Biochemist: A target tryptophan, nestled against heavy-chain loop and framework residues, marks this site on a WG repeat-containing protein from Moraxella. The binder is an antibody Fv, numbered sequentially along each chain.

Target: MNHLPQGLRKLLLIALISAACFAQPTWANIWECHKPQVAGYTRVSCLSEGLAWVQKDGKWGYINKTGKVVIPLQYDDAYSFYEGLAVVKKDGKYGFINKTGKIIVPLQYDDVGAFYEGLAWVYKDGEEFYINKQGQRVD

Starting design: VH: QVQLQQSGAELARPGASVKLSCKASGYPFVLYNISWVKQRTGQGLEWIGENIFLKEDAYHNEKFRGKATLTADKSSSTAYVQLSSLTSEDSAVYFCARGLGIGSFAYWGQGTLVTVSA VL: DVLMTQTPLSLPVSLGDQASISCRSSQSLVRSSGITLLEWYLQKPGQSPKLLIYKVSSRASGVPDRFSGSGSGTDFTLKISRVEAEDLGVYYCFQNRHYPYTFGGGTKLEIK

The two are predicted to dock like this:
Amino acid sequence: MNHLPQGLRKLLLIALISAACFAQPTWANIWECHKPQVAGYTRVSCLSEGLAWVQKDGKWGYINKTGKVVIPLQYDDAYSFYEGLAVVKKDGKYGFINKTGKIIVPLQYDDVGAFYEGLAWVYKDGEEFYINKQGQRVD
Amino acid sequence: QVQLQQSGAELARPGASVKLSCKASGYPFVLYNISWVKQRTGQGLEWIGENIFLKEDAYHNEKFRGKATLTADKSSSTAYVQLSSLTSEDSAVYFCARGLGIGSFAYWGQGTLVTVSA
Amino acid sequence: DVLMTQTPLSLPVSLGDQASISCRSSQSLVRSSGITLLEWYLQKPGQSPKLLIYKVSSRASGVPDRFSGSGSGTDFTLKISRVEAEDLGVYYCFQNRHYPYTFGGGTKLEIK
Repeated sequence: MNHLPQGLRKLLLIALISAACFAQPTWANIWECHKPQVAGYTRVSCLSEGLAWVQKDGKWGYINKTGKVVIPLQYDDAYSFYEGLAVVKKDGKYGFINKTGKIIVPLQYDDVGAFYEGLAWVYKDGEEFYINKQGQRVD
Repeated sequence: QVQLQQSGAELARPGASVKLSCKASGYPFVLYNISWVKQRTGQGLEWIGENIFLKEDAYHNEKFRGKATLTADKSSSTAYVQLSSLTSEDSAVYFCARGLGIGSFAYWGQGTLVTVSA
Repeated sequence: DVLMTQTPLSLPVSLGDQASISCRSSQSLVRSSGITLLEWYLQKPGQSPKLLIYKVSSRASGVPDRFSGSGSGTDFTLKISRVEAEDLGVYYCFQNRHYPYTFGGGTKLEIK
């Protein structure tokens, strides 16, 4: 961490775990967007890079702009796509998938940030470091 | 260079509403949360809540339910807090801060003074 | 809500003194990953708060090494080895382990 360029340190982790579990009853969506028009989900996100996450029965997946399932409901949490990858969680561990649902970074991390300029911050076993889009440590 | 530029001071009457803004620059807006923090004159800091842009959601301190509404505009990289049904208890400086789970508030706005007077 | 109790409320010092500020949380601030989410901020009059310490003991960028943080679980300490004039102000501990996030009540570091 101390040897990284300042730009790489800008990708410090958003605390995904602490925020993901709660929908507050007094809150509306934070911005307007065109969402896929679909039925049968508890929540549907905005499209991000052509996909929207969907939630039903405590599981997350992704649909495309026409509402077709691209990534089936299977994750315990999911985030919007950015730079071709999305953060997903299963069994308390985070990893990254691509837009076809292929696991690019295995679900082994206790916490992660989104990729920005080809790097993501990750946290595992008390240690934080950066990885590239191949999942290789780069510090 | 990361900057959070807040809107100017507000003078309001009891019962009115005000909407404070926090314009972010120098980083990819949606990748970082924006928190709001209240400080009454001579008092401590209170966390109001945060926008969680990658979840398209906001979480707030229950203490501010019905008082504060957190929104944002992606196209202008701006976060907002709207304060409703103002009373003298809402007179304070309101800060925005870029929130991260670890090393949370490394970047702060300059604060917006809200004064509610009869 | 997690109660953050700071002591002392006011800490008068002479320049060059060592200062020690205590913060106690009503719940553990340790995540299942082992990270402890306790931070320290300094606010000078008329300014925004400034991050000093995160994860109990990690200094933020640009923070002098005379600032050190320590502690575990629910009991935390900020130490300043040699107080300088620029260190005067109000110190807050902060937890972001549990919603809602909460600050301590503050400790004013001031000249005797």

Structural biologist: All the structures and binding changes here are computed, not measured. Each round builds on the best design so far, the reference.

Biochemist: Would you expect heavy-chain P28→V to loosen the antibody's hold?

Structural biologist: Yes, the predicted hold loosens. Valine touches target Y116 as this CDR-H1 proline does, but the pose shifts, and heavy-chain F53 and A72 lose contact with target I30. Proline stays.

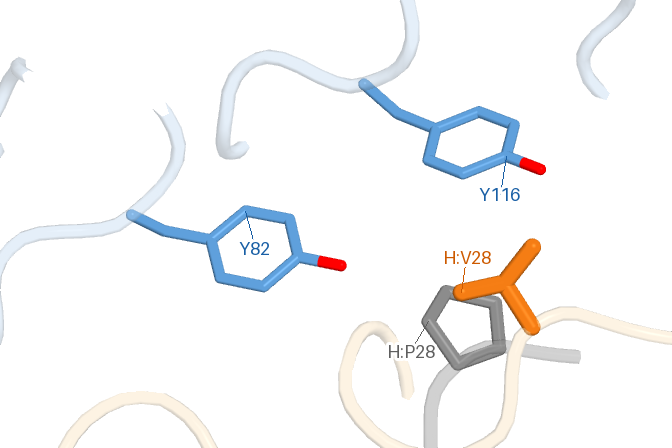
Heavy-chain P28→V near target Y82 and Y116, with the old side chain gray, the new orange and target residues blue. In every panel, a dashed line is a polar contact in that particular model; the discussion ignores those that don't recur across predictions.

Biochemist: Light-chain S33→D: good idea or bad for binding?

Structural biologist: Bad; predicted binding drops sharply. The CDR-L1 serine rests against target D110, and the variant has no reliable pose. Repulsion between the aspartates is a plausible cause.

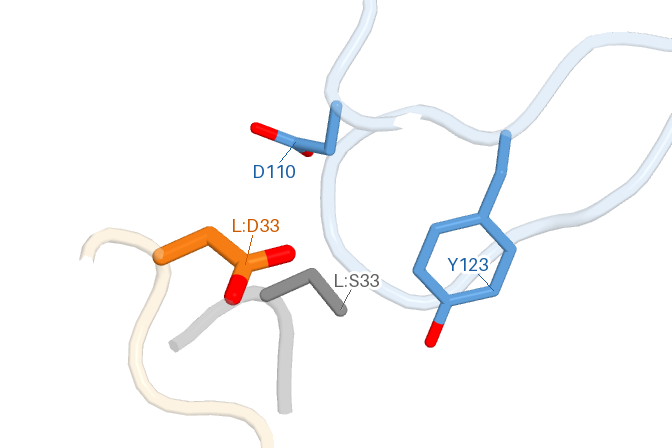
Light-chain S33→D near target D110 and Y123.

Biochemist: Will the target be bound less tightly after heavy-chain D57→M?

Structural biologist: No, more tightly in the model. This CDR-H2 position trades a salt bridge with target R43 for packing against target W27, A28, R43 and W53. Heavy-chain E56 also gains a backbone hydrogen bond with target I30. A flexible nonpolar side chain seems to suit those tryptophans, and this becomes the reference.

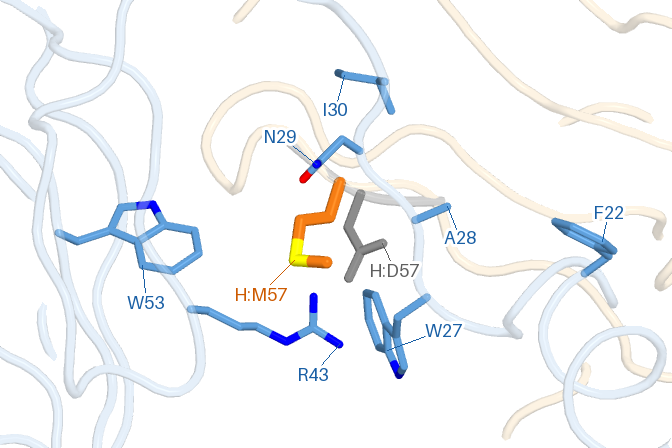
Heavy-chain D57→M near target W27, A28, R43 and W53.

Biochemist: Is heavy-chain A58→T neutral for binding?

Structural biologist: No, it is predicted to be detrimental. This CDR-H2 residue's backbone hydrogen bond moves from target A28 to T26, while heavy-chain H60 loses its bond to that threonine. The larger side chain may upset how the backbones align, so alanine stays.

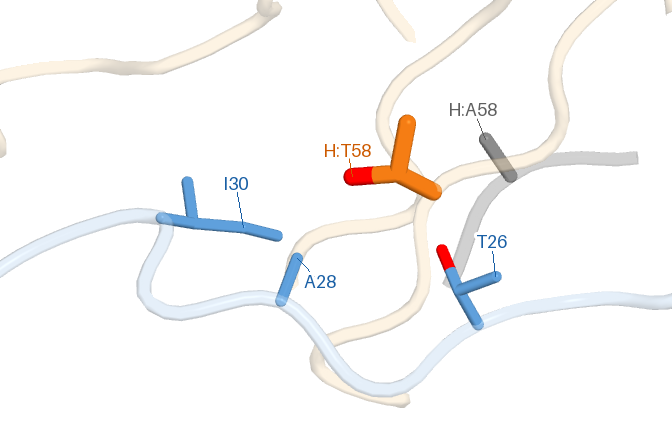
Heavy-chain A58→T near target T26, A28 and I30.

Biochemist: Is the heavy-chain K55→T variant worse at binding than the reference?

Structural biologist: Yes, far worse by prediction. The CDR-H2 lysine forms a salt bridge with target D77 and lies against target Y79. Threonine offers neither the charge nor the reach, which may be why the variant cannot be placed with confidence.

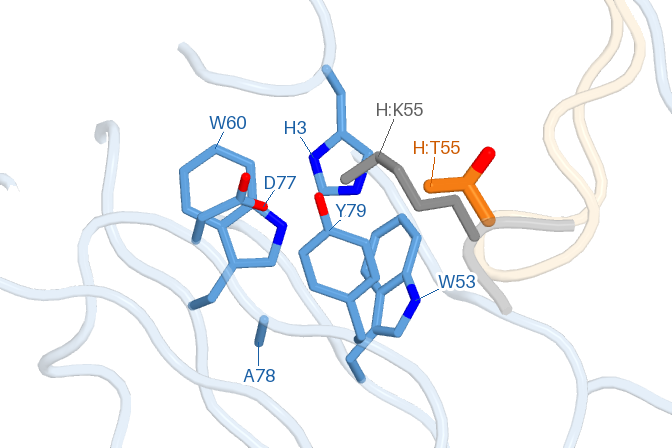
Heavy-chain K55→T near target W53, D77, A78 and Y79.

Biochemist: Would you expect heavy-chain E56→H/G101→H/I102→M with light-chain S33→Y to loosen the hold?

Structural biologist: No, the modelled hold tightens, and all four carry forward. In CDR-H2, heavy-chain H56 still touches target W31 and C46, but hydrogen-bonds to W31 where glutamate bonds to the C46 backbone. Light-chain Y33 leans on target K93, whereas serine meets target D110, and heavy-chain L54 picks up target A114.

In CDR-H3, the glycine's faint contact with target D111 and the isoleucine's packing against target W121 and Y123 go, with neither newcomer making steady contact. This round cannot assign credit to any one replacement.

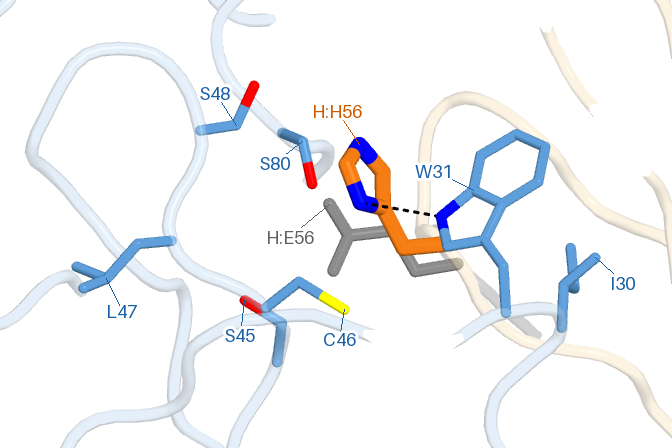
Heavy-chain E56→H near target I30, W31 and C46.

Biochemist: Heavy-chain F105→L: good idea or bad?

Structural biologist: Good; predicted affinity rises, making this the reference. Neither residue at this CDR-H3 position steadily touches the target. However, heavy-chain M102 gains packing against target W121, and light-chain R31 a salt bridge with target D111, suggesting an indirect effect on how the loops sit.

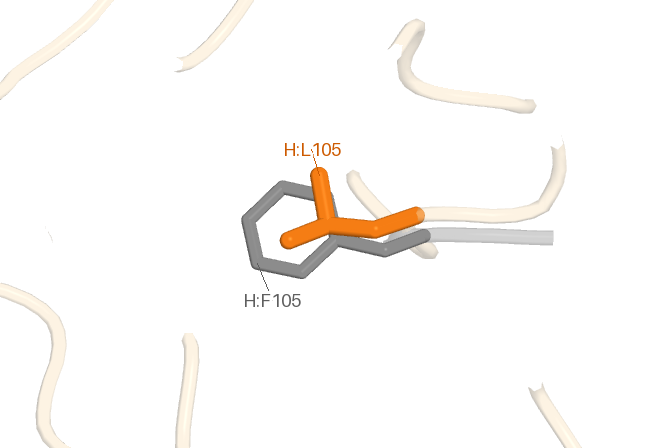
Heavy-chain F105→L, with no target residue close enough to draw.

Biochemist: Will the target be bound less tightly after heavy-chain L31→E?

Structural biologist: Yes, much less tightly, the prediction says. The CDR-H1 leucine sits against target Y82 and Y116, while glutamate only grazes target A114 and Y116. Heavy-chain H56 also loses its hydrogen bond to target W31. A charge probably suits this aromatic patch poorly.

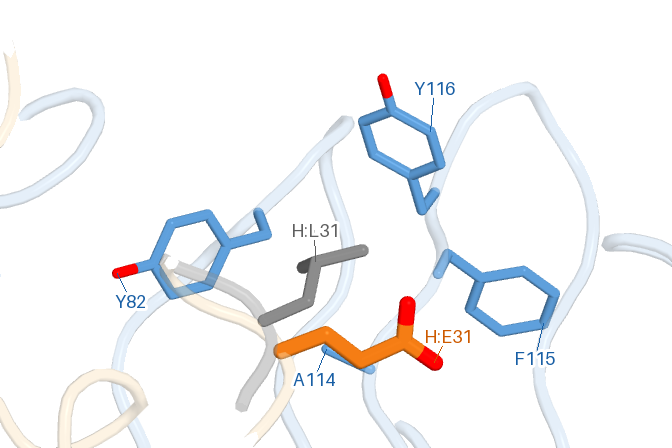
Heavy-chain L31→E near target Y82, A114 and Y116.

Biochemist: Is the reversion heavy-chain H101→G neutral?

Structural biologist: No, it harms computed binding. In the current reference, histidine rests on target W121, whereas glycine just brushes target D111 and W121. The contacts gained with heavy-chain F105→L disappear, as does that between heavy-chain R65 and target T26. This isolates a contribution from histidine, which stays.

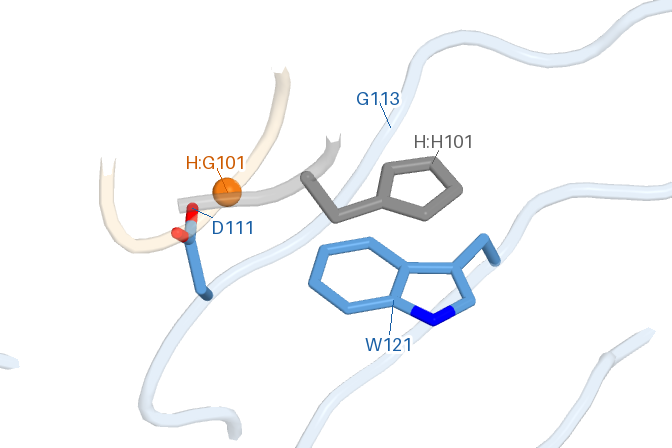
Heavy-chain H101→G near target D111, G113 and W121.

Biochemist: Does heavy-chain L31→F bind worse than the reference?

Structural biologist: Yes, it is predicted to. Phenylalanine keeps leucine's contacts with target Y82 and Y116 and adds A114, but the hydrogen bond from heavy-chain H56 switches from target W31 to Y82. Shape appears to matter here as well as nonpolar character.

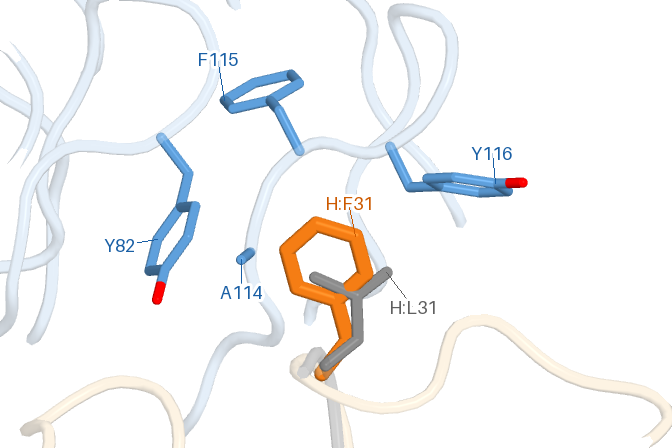
Heavy-chain L31→F near target Y82, A114 and Y116.

Biochemist: Would you expect heavy-chain I52→V/F53→V/Y59→R with light-chain Y99→A to loosen the hold?

Structural biologist: Yes, the predicted hold loosens greatly, and no dependable pose emerges. In the reference, heavy-chain I52 and Y59 in CDR-H2 and light-chain Y99 in CDR-L3 gather around target W27, while heavy-chain F53 covers target I30 and W31. Losing so much nonpolar surface is probably costly, though no single replacement can be blamed.

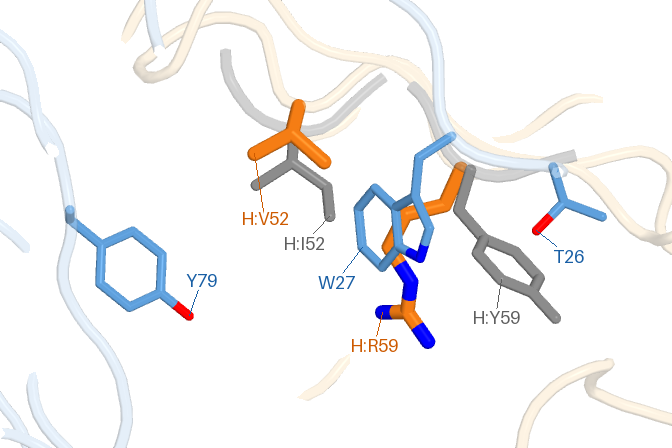
Heavy-chain I52→V/Y59→R laid onto the earlier design's pose, near target T26, W27 and Y79.

Biochemist: Heavy-chain P28→T: good or bad for binding?

Structural biologist: Neither, really; predicted binding holds about steady. Threonine keeps proline's packing against target Y116 and adds a hydrogen bond to it, which may explain why it fares better than the similarly shaped valine. The reference keeps proline.

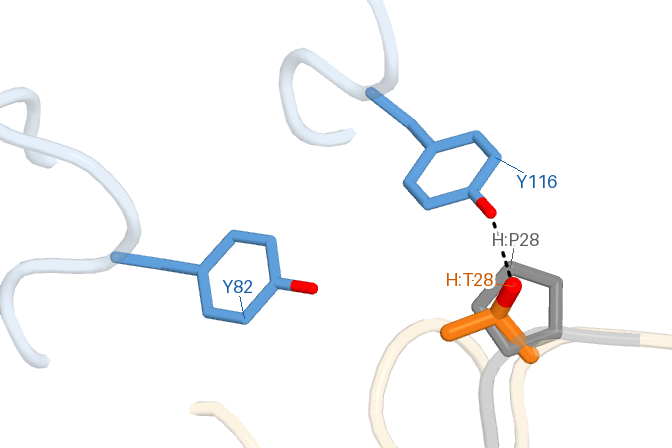
Heavy-chain P28→T near target Y82 and Y116.

Biochemist: Will the target be bound less tightly after heavy-chain F29→L/I52→L/Y59→F with light-chain R31→Y?

Structural biologist: Yes, less tightly in the model. On the heavy chain, L29 in CDR-H1 loses a marginal contact with target W31, L52 and F59 still meet target W27, and F59 adds target T26. In CDR-L1, light-chain Y31 keeps arginine's bond to the target D110 backbone but loses its packing and salt bridge with target D111. Heavy-chain M102 also leaves target Y123. The missing charge is a suspect, but its effect is not isolated.

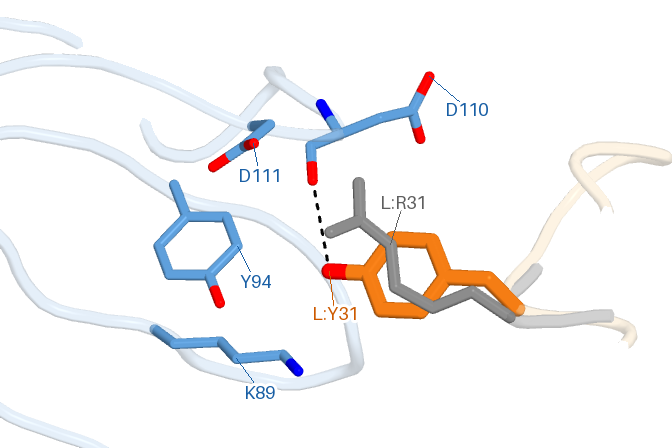
Light-chain R31→Y near target D110 and D111.

Biochemist: Is heavy-chain L31→S neutral as far as binding goes?

Structural biologist: No, it is expected to be detrimental. Serine trades leucine's packing against target Y82 and Y116 for a backbone hydrogen bond to target W121. Heavy-chain Y32, F53 and L54 gain contacts, but target W31 loses its hydrogen bond with heavy-chain H56, target W121 its packing with heavy-chain M102, and target D111 its salt bridge with light-chain R31. The gains apparently fall short, so leucine stays.

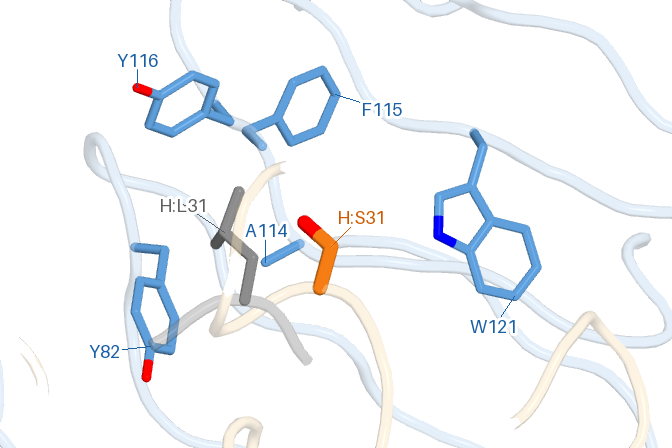
Heavy-chain L31→S near target Y82, Y116 and W121.

Biochemist: Is the heavy-chain H56→Y variant a worse binder than the reference?

Structural biologist: Yes, as computed. Tyrosine keeps histidine's backbone bond and packing and extends to target S48 and S80, hydrogen-bonding to S48, but lacks the hydrogen bond to target W31. Heavy-chain H60 gains a bond to target P25, while heavy-chain R65 leaves target T26. The smaller ring may simply fit better.

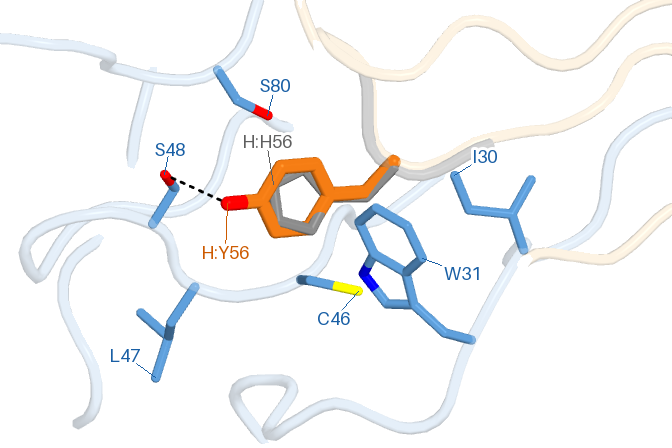
Heavy-chain H56→Y near target W31, C46, S48 and S80.

Biochemist: Would you expect heavy-chain M102→F to loosen the hold?

Structural biologist: No, the predicted hold is essentially unchanged. Both CDR-H3 side chains lie against target D111, W121 and Y123, and a new hydrogen bond from light-chain K55 to target Y123 brings no clear benefit. Methionine stays.

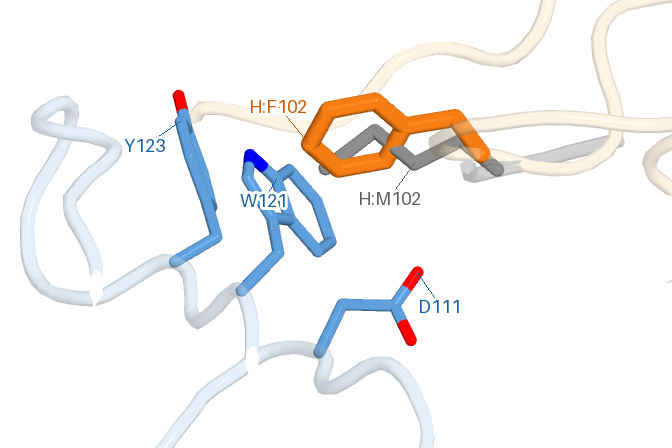
Heavy-chain M102→F near target D111, W121 and Y123.

Biochemist: Which design comes out best overall?

Structural biologist: The one carrying heavy-chain E56→H/D57→M/G101→H/I102→M/F105→L and light-chain S33→Y. It is predicted to bind far better than the start, with a confidently modelled interface.

Final design: VH: QVQLQQSGAELARPGASVKLSCKASGYPFVLYNISWVKQRTGQGLEWIGENIFLKHMAYHNEKFRGKATLTADKSSSTAYVQLSSLTSEDSAVYFCARGLHMGSLAYWGQGTLVTVSA VL: DVLMTQTPLSLPVSLGDQASISCRSSQSLVRSYGITLLEWYLQKPGQSPKLLIYKVSSRASGVPDRFSGSGSGTDFTLKISRVEAEDLGVYYCFQNRHYPYTFGGGTKLEIK

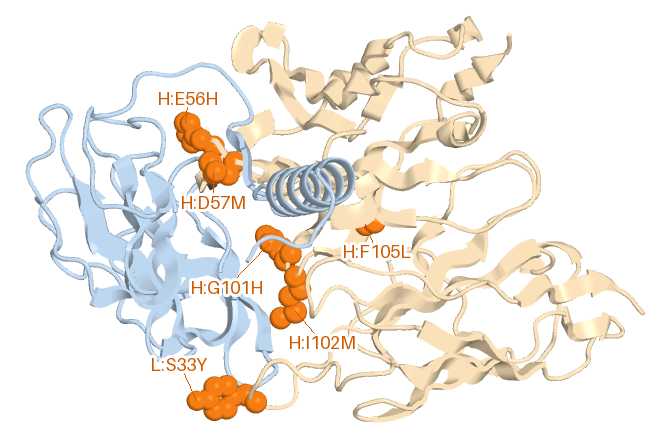
The whole final complex, with the target pale blue, the binder pale orange and side chains that differ from the start as orange spheres.

Biochemist: So what does this target want from a binder?

Structural biologist: The predictions favor well-fitted packing on its aromatic residues and positive charges facing its aspartates. On the heavy chain, that means methionine at 57 against target W27 and W53, leucine at 31 against target Y82 and Y116, and histidines at 56 and 101 against target W31 and W121, respectively. Heavy-chain K55 pairs with target D77, and light-chain R31 with target D111, though the arginine's value is less certain.

They also favor a small alanine at heavy-chain 58 and leucine at 105, behind the interface. Heavy-chain 102 accepts methionine or phenylalanine, and 28 proline or threonine, but less readily valine. They argue against acidic residues at heavy-chain 31 or light-chain 33, larger rings at heavy-chain 31 or 56, and stripping several nonpolar side chains at once from around target W27 and W31.